Side-chain swaps in a nanobody modeled against a stress-response A/B barrel protein

The target was a stress-response A/B barrel domain-containing protein from Sordariomycetes, possibly represented here by a single domain.

Target sequence: MPVVHVVLMAFEPLATPQETDKIVQSMLALKDKCIHPATQKPYVKSTKGGANLTSDGFAEGYSHSFVMEFETGEECAYYSDEDPVHLEFIESTSGIVSKTLVVDFTPGVF

Starting nanobody, the binder (numbered sequentially along the chain, as is the target): EVQLLESGGGLVQPGGSLRLSCAASGRIDLALMVAWFRQAPGKERELVSEIFISGIINYADSVKGRFTISRDNSKNTLYLQMNSLKPEDTAVYYCNALRYKRGLFYDYWGQGTLVTVSS

The predicted pose of the binder on its target:
Amino acid sequence: MPVVHVVLMAFEPLATPQETDKIVQSMLALKDKCIHPATQKPYVKSTKGGANLTSDGFAEGYSHSFVMEFETGEECAYYSDEDPVHLEFIESTSGIVSKTLVVDFTPGVF
Amino acid sequence: EVQLLESGGGLVQPGGSLRLSCAASGRIDLALMVAWFRQAPGKERELVSEIFISGIINYADSVKGRFTISRDNSKNTLYLQMNSLKPEDTAVYYCNALRYKRGLFYDYWGQGTLVTVSS
């Protein structure tokens, strides 16, 4: 079943615009860089991201959001837990991203 | 879950060498960082050396040129080669792995192995 993977990001107050932009571009690039070991092919179906337009406390401090799509739960689990490209990206966020919130869902399943 | 077990500690004379090993029960190649820390009596635990998943390696200034960190993913093992040992290197040495899973960071620590440098 398909999975939509939603990520909210907040940045450290001292993070520079250059650091923030690098993280944003690296996150968007994961779609092209992440390769599934079983197929040896890209497996992230789509990625969209943007600055959070919500204001006035409703954002809980999150400034950016990303939405990724996977064709299967196995692909999402591999991305989240094992993919070395994704894990290297996570390491690169140290000291720049202050917190994240992650939600996964299958469209139409409530 | 990752379990870490250090070995290779012991008593050695100044100028000697020891090689520490850290055997892992879980996938250490998935760790964001693997490291050696040490704690001397009455002191805070301090970083000795670390390997990031990116391949970047750092050393504490006090051990640069004398210690070498390495890992063997096929054996799921982290190593610390300690050369030119000094009395101030006396400490319990701990293996550490930092793992990320689903938005959370998990630190795993071994029980430690004692290194004593004394004549």

All structures and outcomes below were predicted by computation and assessed at the binding interface, and none was measured.

Round 1. As far as predicted binding to the target went, R27H was detrimental relative to the starting design, which served as the first reference. R27, in the binder's CDR1 loop, had formed a salt bridge with target E82. H27 kept no consistent contact with the target, and binder S54 also lost its packing against target E88. Histidine is shorter than arginine and mostly uncharged at neutral pH, so it probably lacked both the reach and the charge to hold the glutamate. R27 was retained.

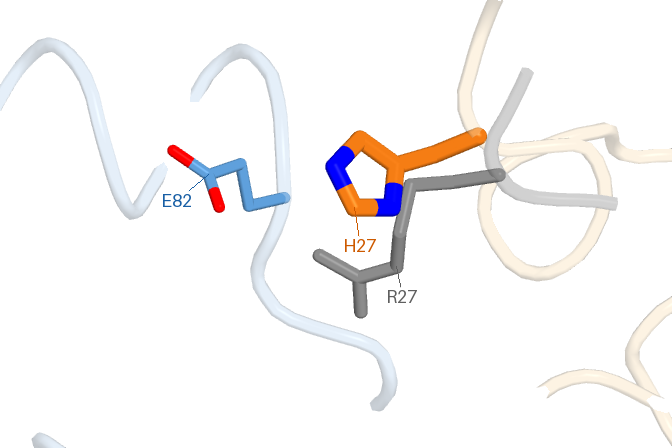
R27H near target E82, with the old side chain in gray, the new one in orange and the target's residues in blue. In every panel, a dashed line is a polar contact in that particular model; the text follows the consensus of the predictions, so the two can differ.

Round 2. The F52R variant probably bound the target about as well as the reference. F52, in CDR2, had rested against E91 on a helical stretch of the target. R52 preserved that packing and added a salt bridge to the same glutamate, but binder L32 lost its contact with target I90. The gain in charge pairing may have been offset by the loss of this hydrophobic contact. The swap was not carried forward.

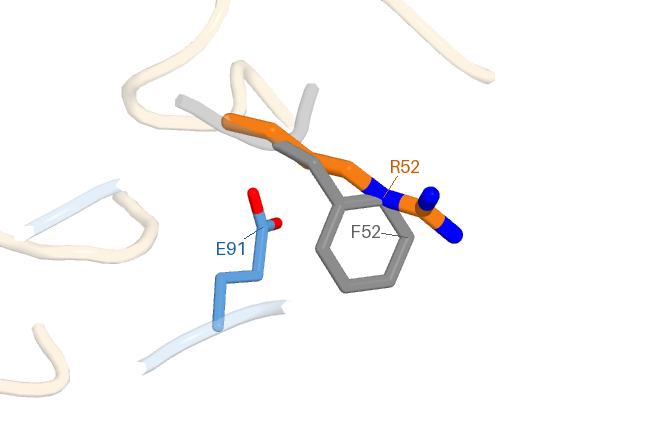
F52R beside target E91.

Round 3. When R27H/F105L was modeled, the complex with the target was strongly destabilized. In the reference, binder R27 paired with target E82 and the ring of F105, in CDR3, lay against target I90. The variant could not be placed reliably on the target, so its contacts could not be read. R27H alone had cost less in round 1, which suggested that shrinking F105 added to the damage, although F105L was not tested separately. Neither swap was kept.

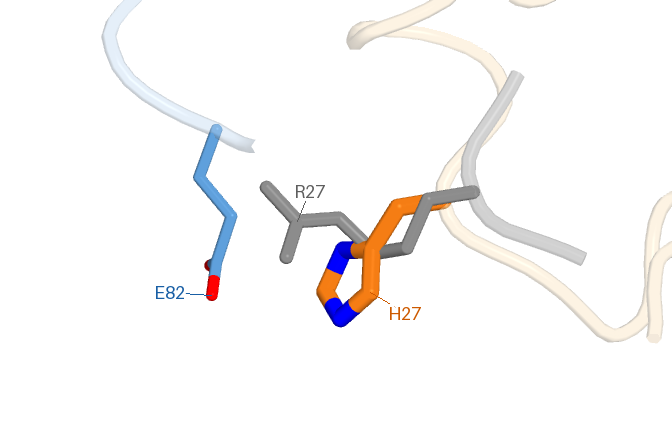
The R27H swap of the R27H/F105L variant, shown with target E82.

Round 4. In terms of predicted binding, I53N was neutral. I53, in CDR2, had packed against target L87, E88 and E91. Of these, N53 kept only L87, but it also formed a hydrogen bond to the backbone of target P84. Elsewhere, binder L32 gained contact with target E91, and binder Y100 with target H86. These gains plausibly made up for the lost isoleucine packing, and the reference stayed as it was.

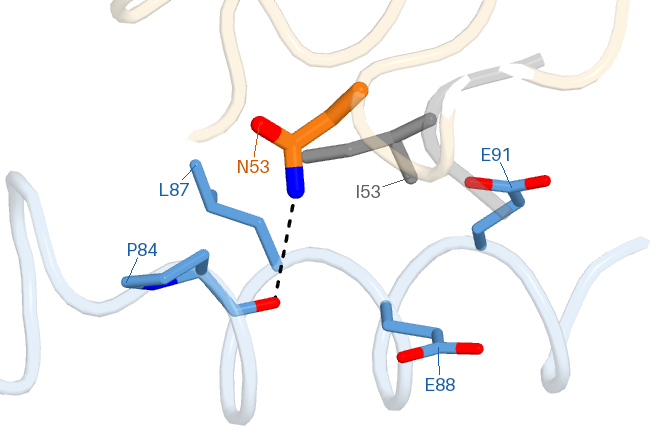
I53N among target P84, L87, E88 and E91.

Round 5. The F52N/S54D variant probably bound the target less well than the reference. Binder F52 and S54 had sat against target E91 and E88, respectively, whereas N52 and D54 only grazed them. Asparagine offers less packing surface than phenylalanine, and aspartate brings a negative charge close to a glutamate. Either change could have loosened CDR2, and their effects could not be separated. Both were discarded.

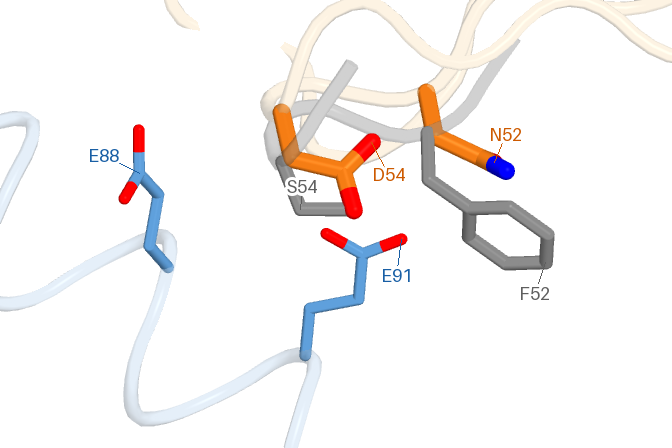
F52N and S54D, shown with target E88 and E91.

Round 6. When R99K was modeled, the stability of the complex was essentially unaffected. R99, in CDR3, had only brushed target D81, and K99 made no lasting contact with the target. Binder S54 meanwhile exchanged its packing against target E88 for a backbone hydrogen bond with target E91. The swap conserved the positive charge and removed only a marginal contact, which may explain why so little changed. R99 remained in place.

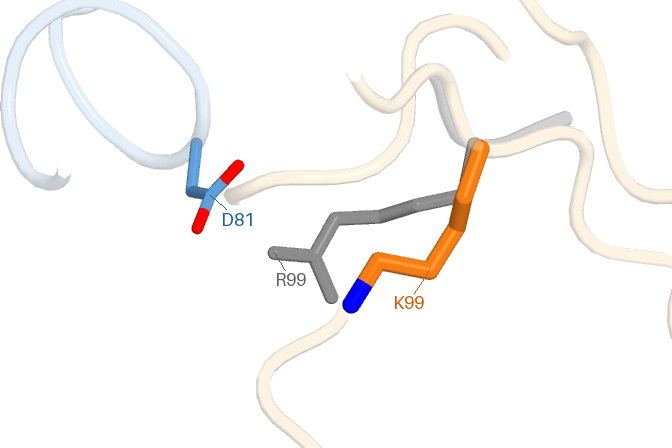
R99K near target D81.

Round 7. For predicted binding to the target, L30K/S54R was highly detrimental. L30, in CDR1, had packed against target E82 and L87, and S54 against target E88. Although both new side chains were positive and the nearby surface was acidic, the prediction gave no dependable binding arrangement. Lysine may have been a poor partner for the hydrophobic L87, or arginine too bulky for the serine's place. Complementary charge was evidently not sufficient, and neither swap was adopted.

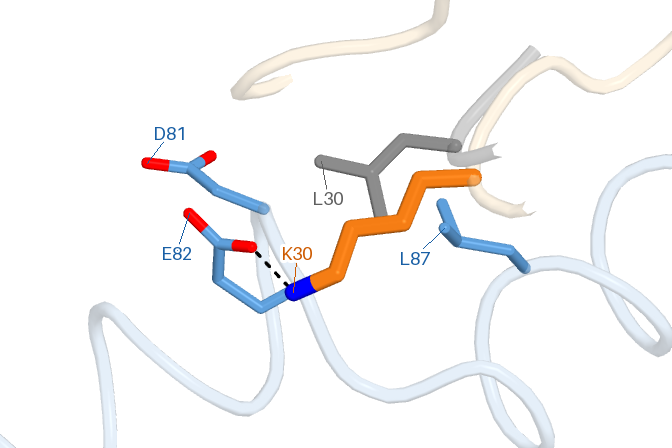
The L30K swap of the L30K/S54R variant, shown with target D81, E82 and L87.

Round 8. The I56T/L104G variant probably bound the target better than the reference. Neither binder position, 56 in CDR2 or 104 in CDR3, made a persistent contact with the target before or after the change. Binder Y100 gained packing against target L87, while binder S54 lost its packing against target E88. Any benefit was therefore likely indirect; a flexible glycine, for example, might have let CDR3 settle closer to the helix. The contacts did not show which swap mattered, and both were carried into the new reference.

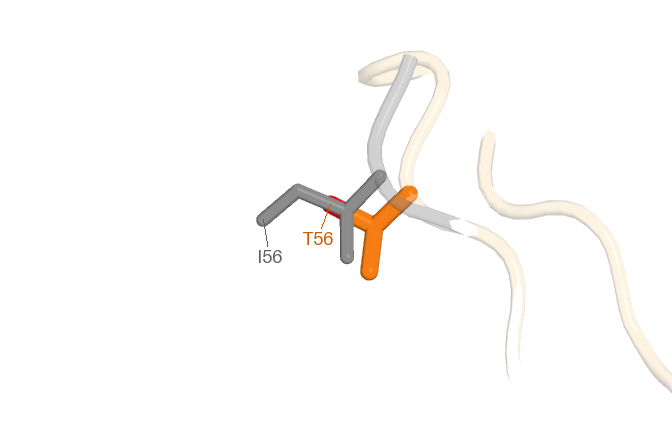
I56T from the I56T/L104G variant, with no target residue close enough to be drawn.

Round 9. When S54F was modeled on this reference, the complex was severely destabilized. Binder S54 had been only lightly in touch with target E88 and E91, yet with phenylalanine in its place no trustworthy docked structure emerged. A large aromatic ring probably did not fit so close to the helix and its glutamates. The result also fitted the possibility that bulk at position 54 had contributed to the loss in round 7. Serine was kept.

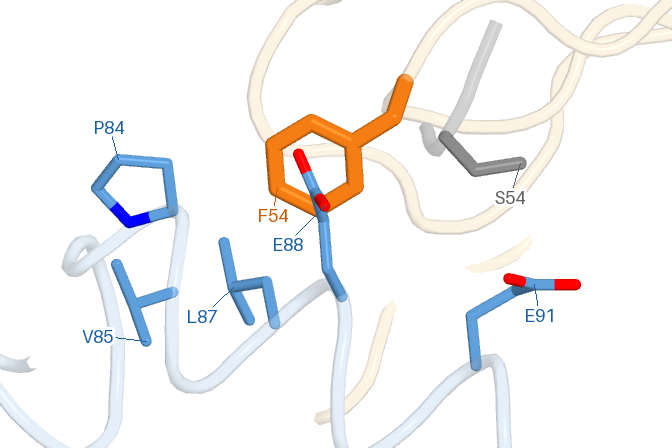
S54F laid onto the pose of the earlier design, shown with target P84, V85, L87, E88 and E91.

Round 10. As far as modeled binding went, L32D was very damaging. L32, in CDR1, had nestled against target L87 and I90, which form a hydrophobic patch on one face of the helix. With D32, the nanobody's position on the target became too uncertain to assign contacts. The swap presumably replaced favorable nonpolar packing with a carboxylate that was costly to bury and could be repelled by nearby target E91. It was rejected.

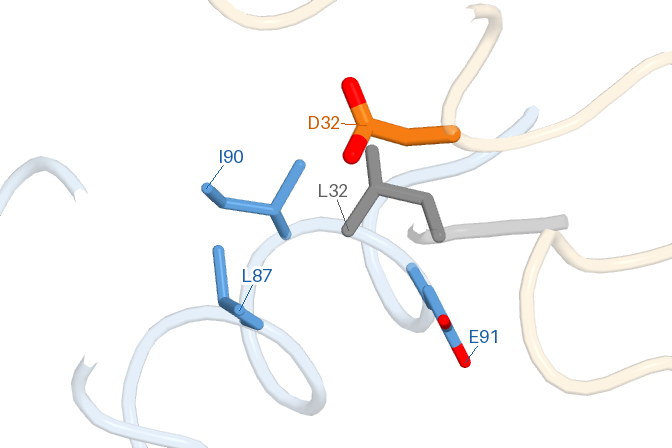
L32D facing target L87, I90 and E91.

Round 11. The F52K variant probably bound the target more tightly than the reference. Like the phenylalanine it replaced, binder K52 lay against target E91, and it also formed a salt bridge with that residue. Lysine suits such a site because its aliphatic stem can pack while its tip pairs with the carboxylate. Arginine had made the same contacts in round 2 without a net gain, but had been accompanied by the loss of the contact between binder L32 and target I90, which did not recur here. Because the backgrounds also differed, lysine's advantage over arginine remained tentative. F52K joined the reference.

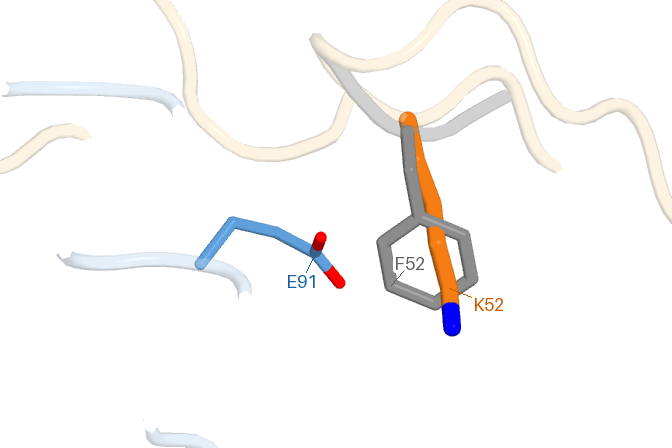
F52K beside target E91.

Round 12. When Y100N was modeled, the complex with the target was greatly destabilized. Y100, in CDR3, had spanned target H86, L87 and I90, whereas N100 reached only I90. The small polar amide apparently could not replace the broad surface that the aromatic ring laid over this part of the helix. Y100 was retained.

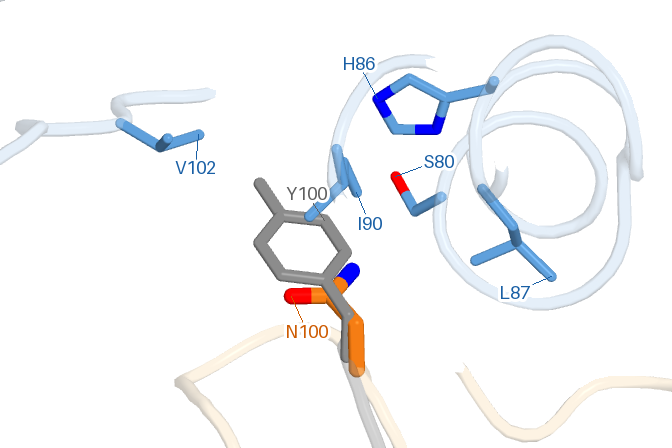
Y100N, shown with target S80, H86, L87, I90 and V102.

Round 13. With respect to predicted binding, I53N was strongly detrimental in the current reference. Binder I53 had packed against target L87, E88 and E91, but N53 merely skimmed these residues and P84. The neighboring binder K52 also lost its salt bridge to E91. The same swap had been neutral in round 4, when a hydrogen bond to P84 and extra packing elsewhere appeared to compensate. No such compensation arose here, and the isoleucine may by now have been helping to position K52. The swap was dropped, its effect having depended on the surrounding sequence.

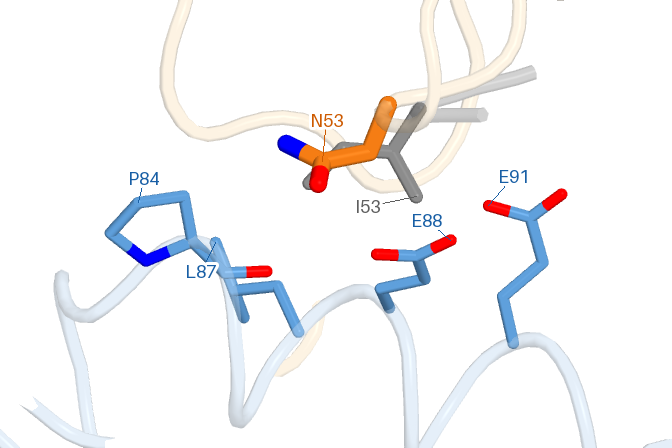
I53N in the K52 background, shown with target P84, L87, E88 and E91.

Round 14. The M33V variant probably bound the target better than the reference. M33, in CDR1, had made no regular contact with the target, and V33 came only into glancing contact with target E91. Binder S54 regained its packing against target E88. So faint a direct contact hardly explained the gain, and the compact, β-branched valine may instead have helped to seat the adjacent loops. M33V was carried forward.

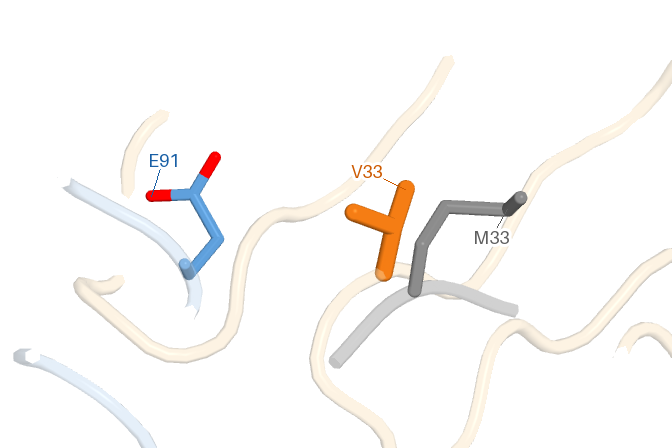
M33V near target E91.

Round 15. When L30H/I53H was modeled, the complex was heavily destabilized. Binder L30 had packed against target E82 and L87, and binder I53 against target L87, E88 and E91. The double variant yielded no credible placement on the target. Both swaps put a polar, flat ring in place of an aliphatic side chain touching L87, which probably disrupted the hydrophobic center of the interface. Their individual shares were unresolved, and neither was kept.

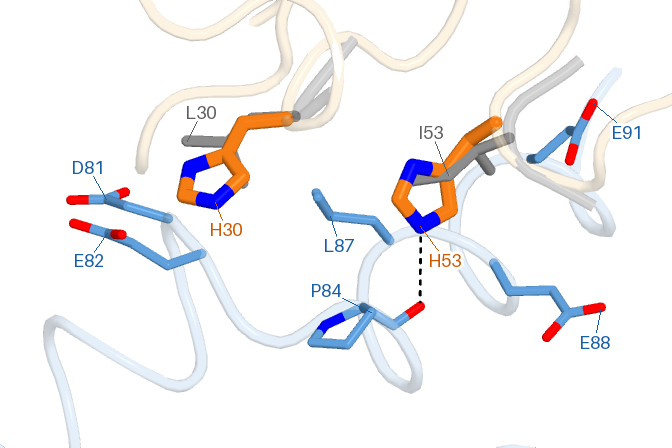
L30H and I53H, shown with target D81, E82, P84, L87, E88 and E91.

Round 16. As far as predicted binding went, V33I was neutral. Binder I33, like V33, made only slight contact with target E91. Both side chains are hydrophobic and β-branched, and the extra carbon appeared neither to help nor to obstruct. Valine was retained.

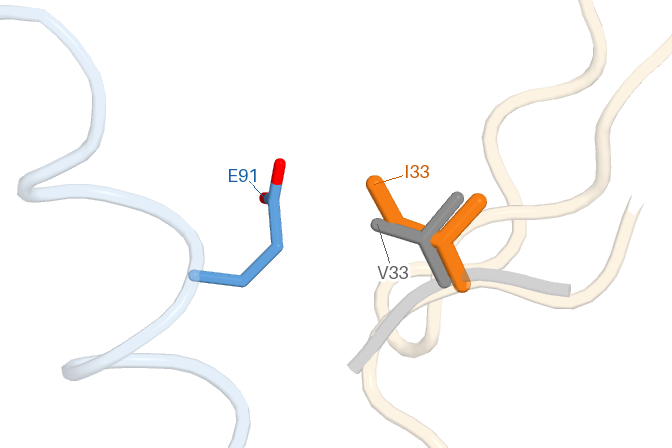
V33I near target E91.

The best design overall was the reference established in round 14, carrying M33V/F52K/I56T/L104G. It was predicted to bind far better than the starting nanobody, although its modeled interface was only moderately certain.

Final sequence: EVQLLESGGGLVQPGGSLRLSCAASGRIDLALVVAWFRQAPGKERELVSEIKISGTINYADSVKGRFTISRDNSKNTLYLQMNSLKPEDTAVYYCNALRYKRGGFYDYWGQGTLVTVSS

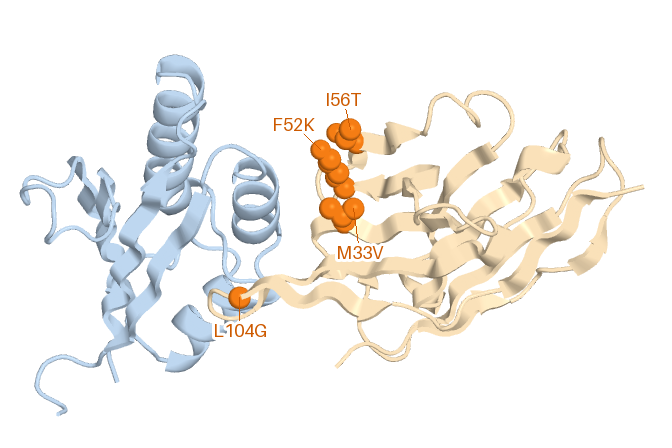
The whole final complex, with the target in pale blue, the binder in pale orange and the side chains that differ from the start as orange spheres.

Taken together, the predictions favored a binder that covered the hydrophobic helix face at target L87 and I90 and paired with the acidic residues around it. In the final model, the covering came from aliphatic binder residues L30, L32 and I53 and from aromatic Y100 and F105, with Y100 also reaching target H86. At the rim, long basic side chains supplied salt bridges, binder R27 to target E82 and binder K52 to target E91. Target D81 was held by hydrogen bonds, one from binder R99 to its backbone and one involving the backbone of binder R102. The models also favored a small, uncharged residue at binder position 54 beside target E88, valine or isoleucine at 33, and the T56/G104 pair away from direct contact.

The changes to avoid, according to the predictions, were shortening and neutralizing binder R27, placing a negative charge at 32, replacing the ring at 100 with a small polar group, and adding bulk at 54. Asparagine at 53 was tolerated in the starting design but not in the later background containing K52. The evidence against polar residues at 30, a smaller residue at 105 and an acid at 54 came only from paired swaps and was less certain.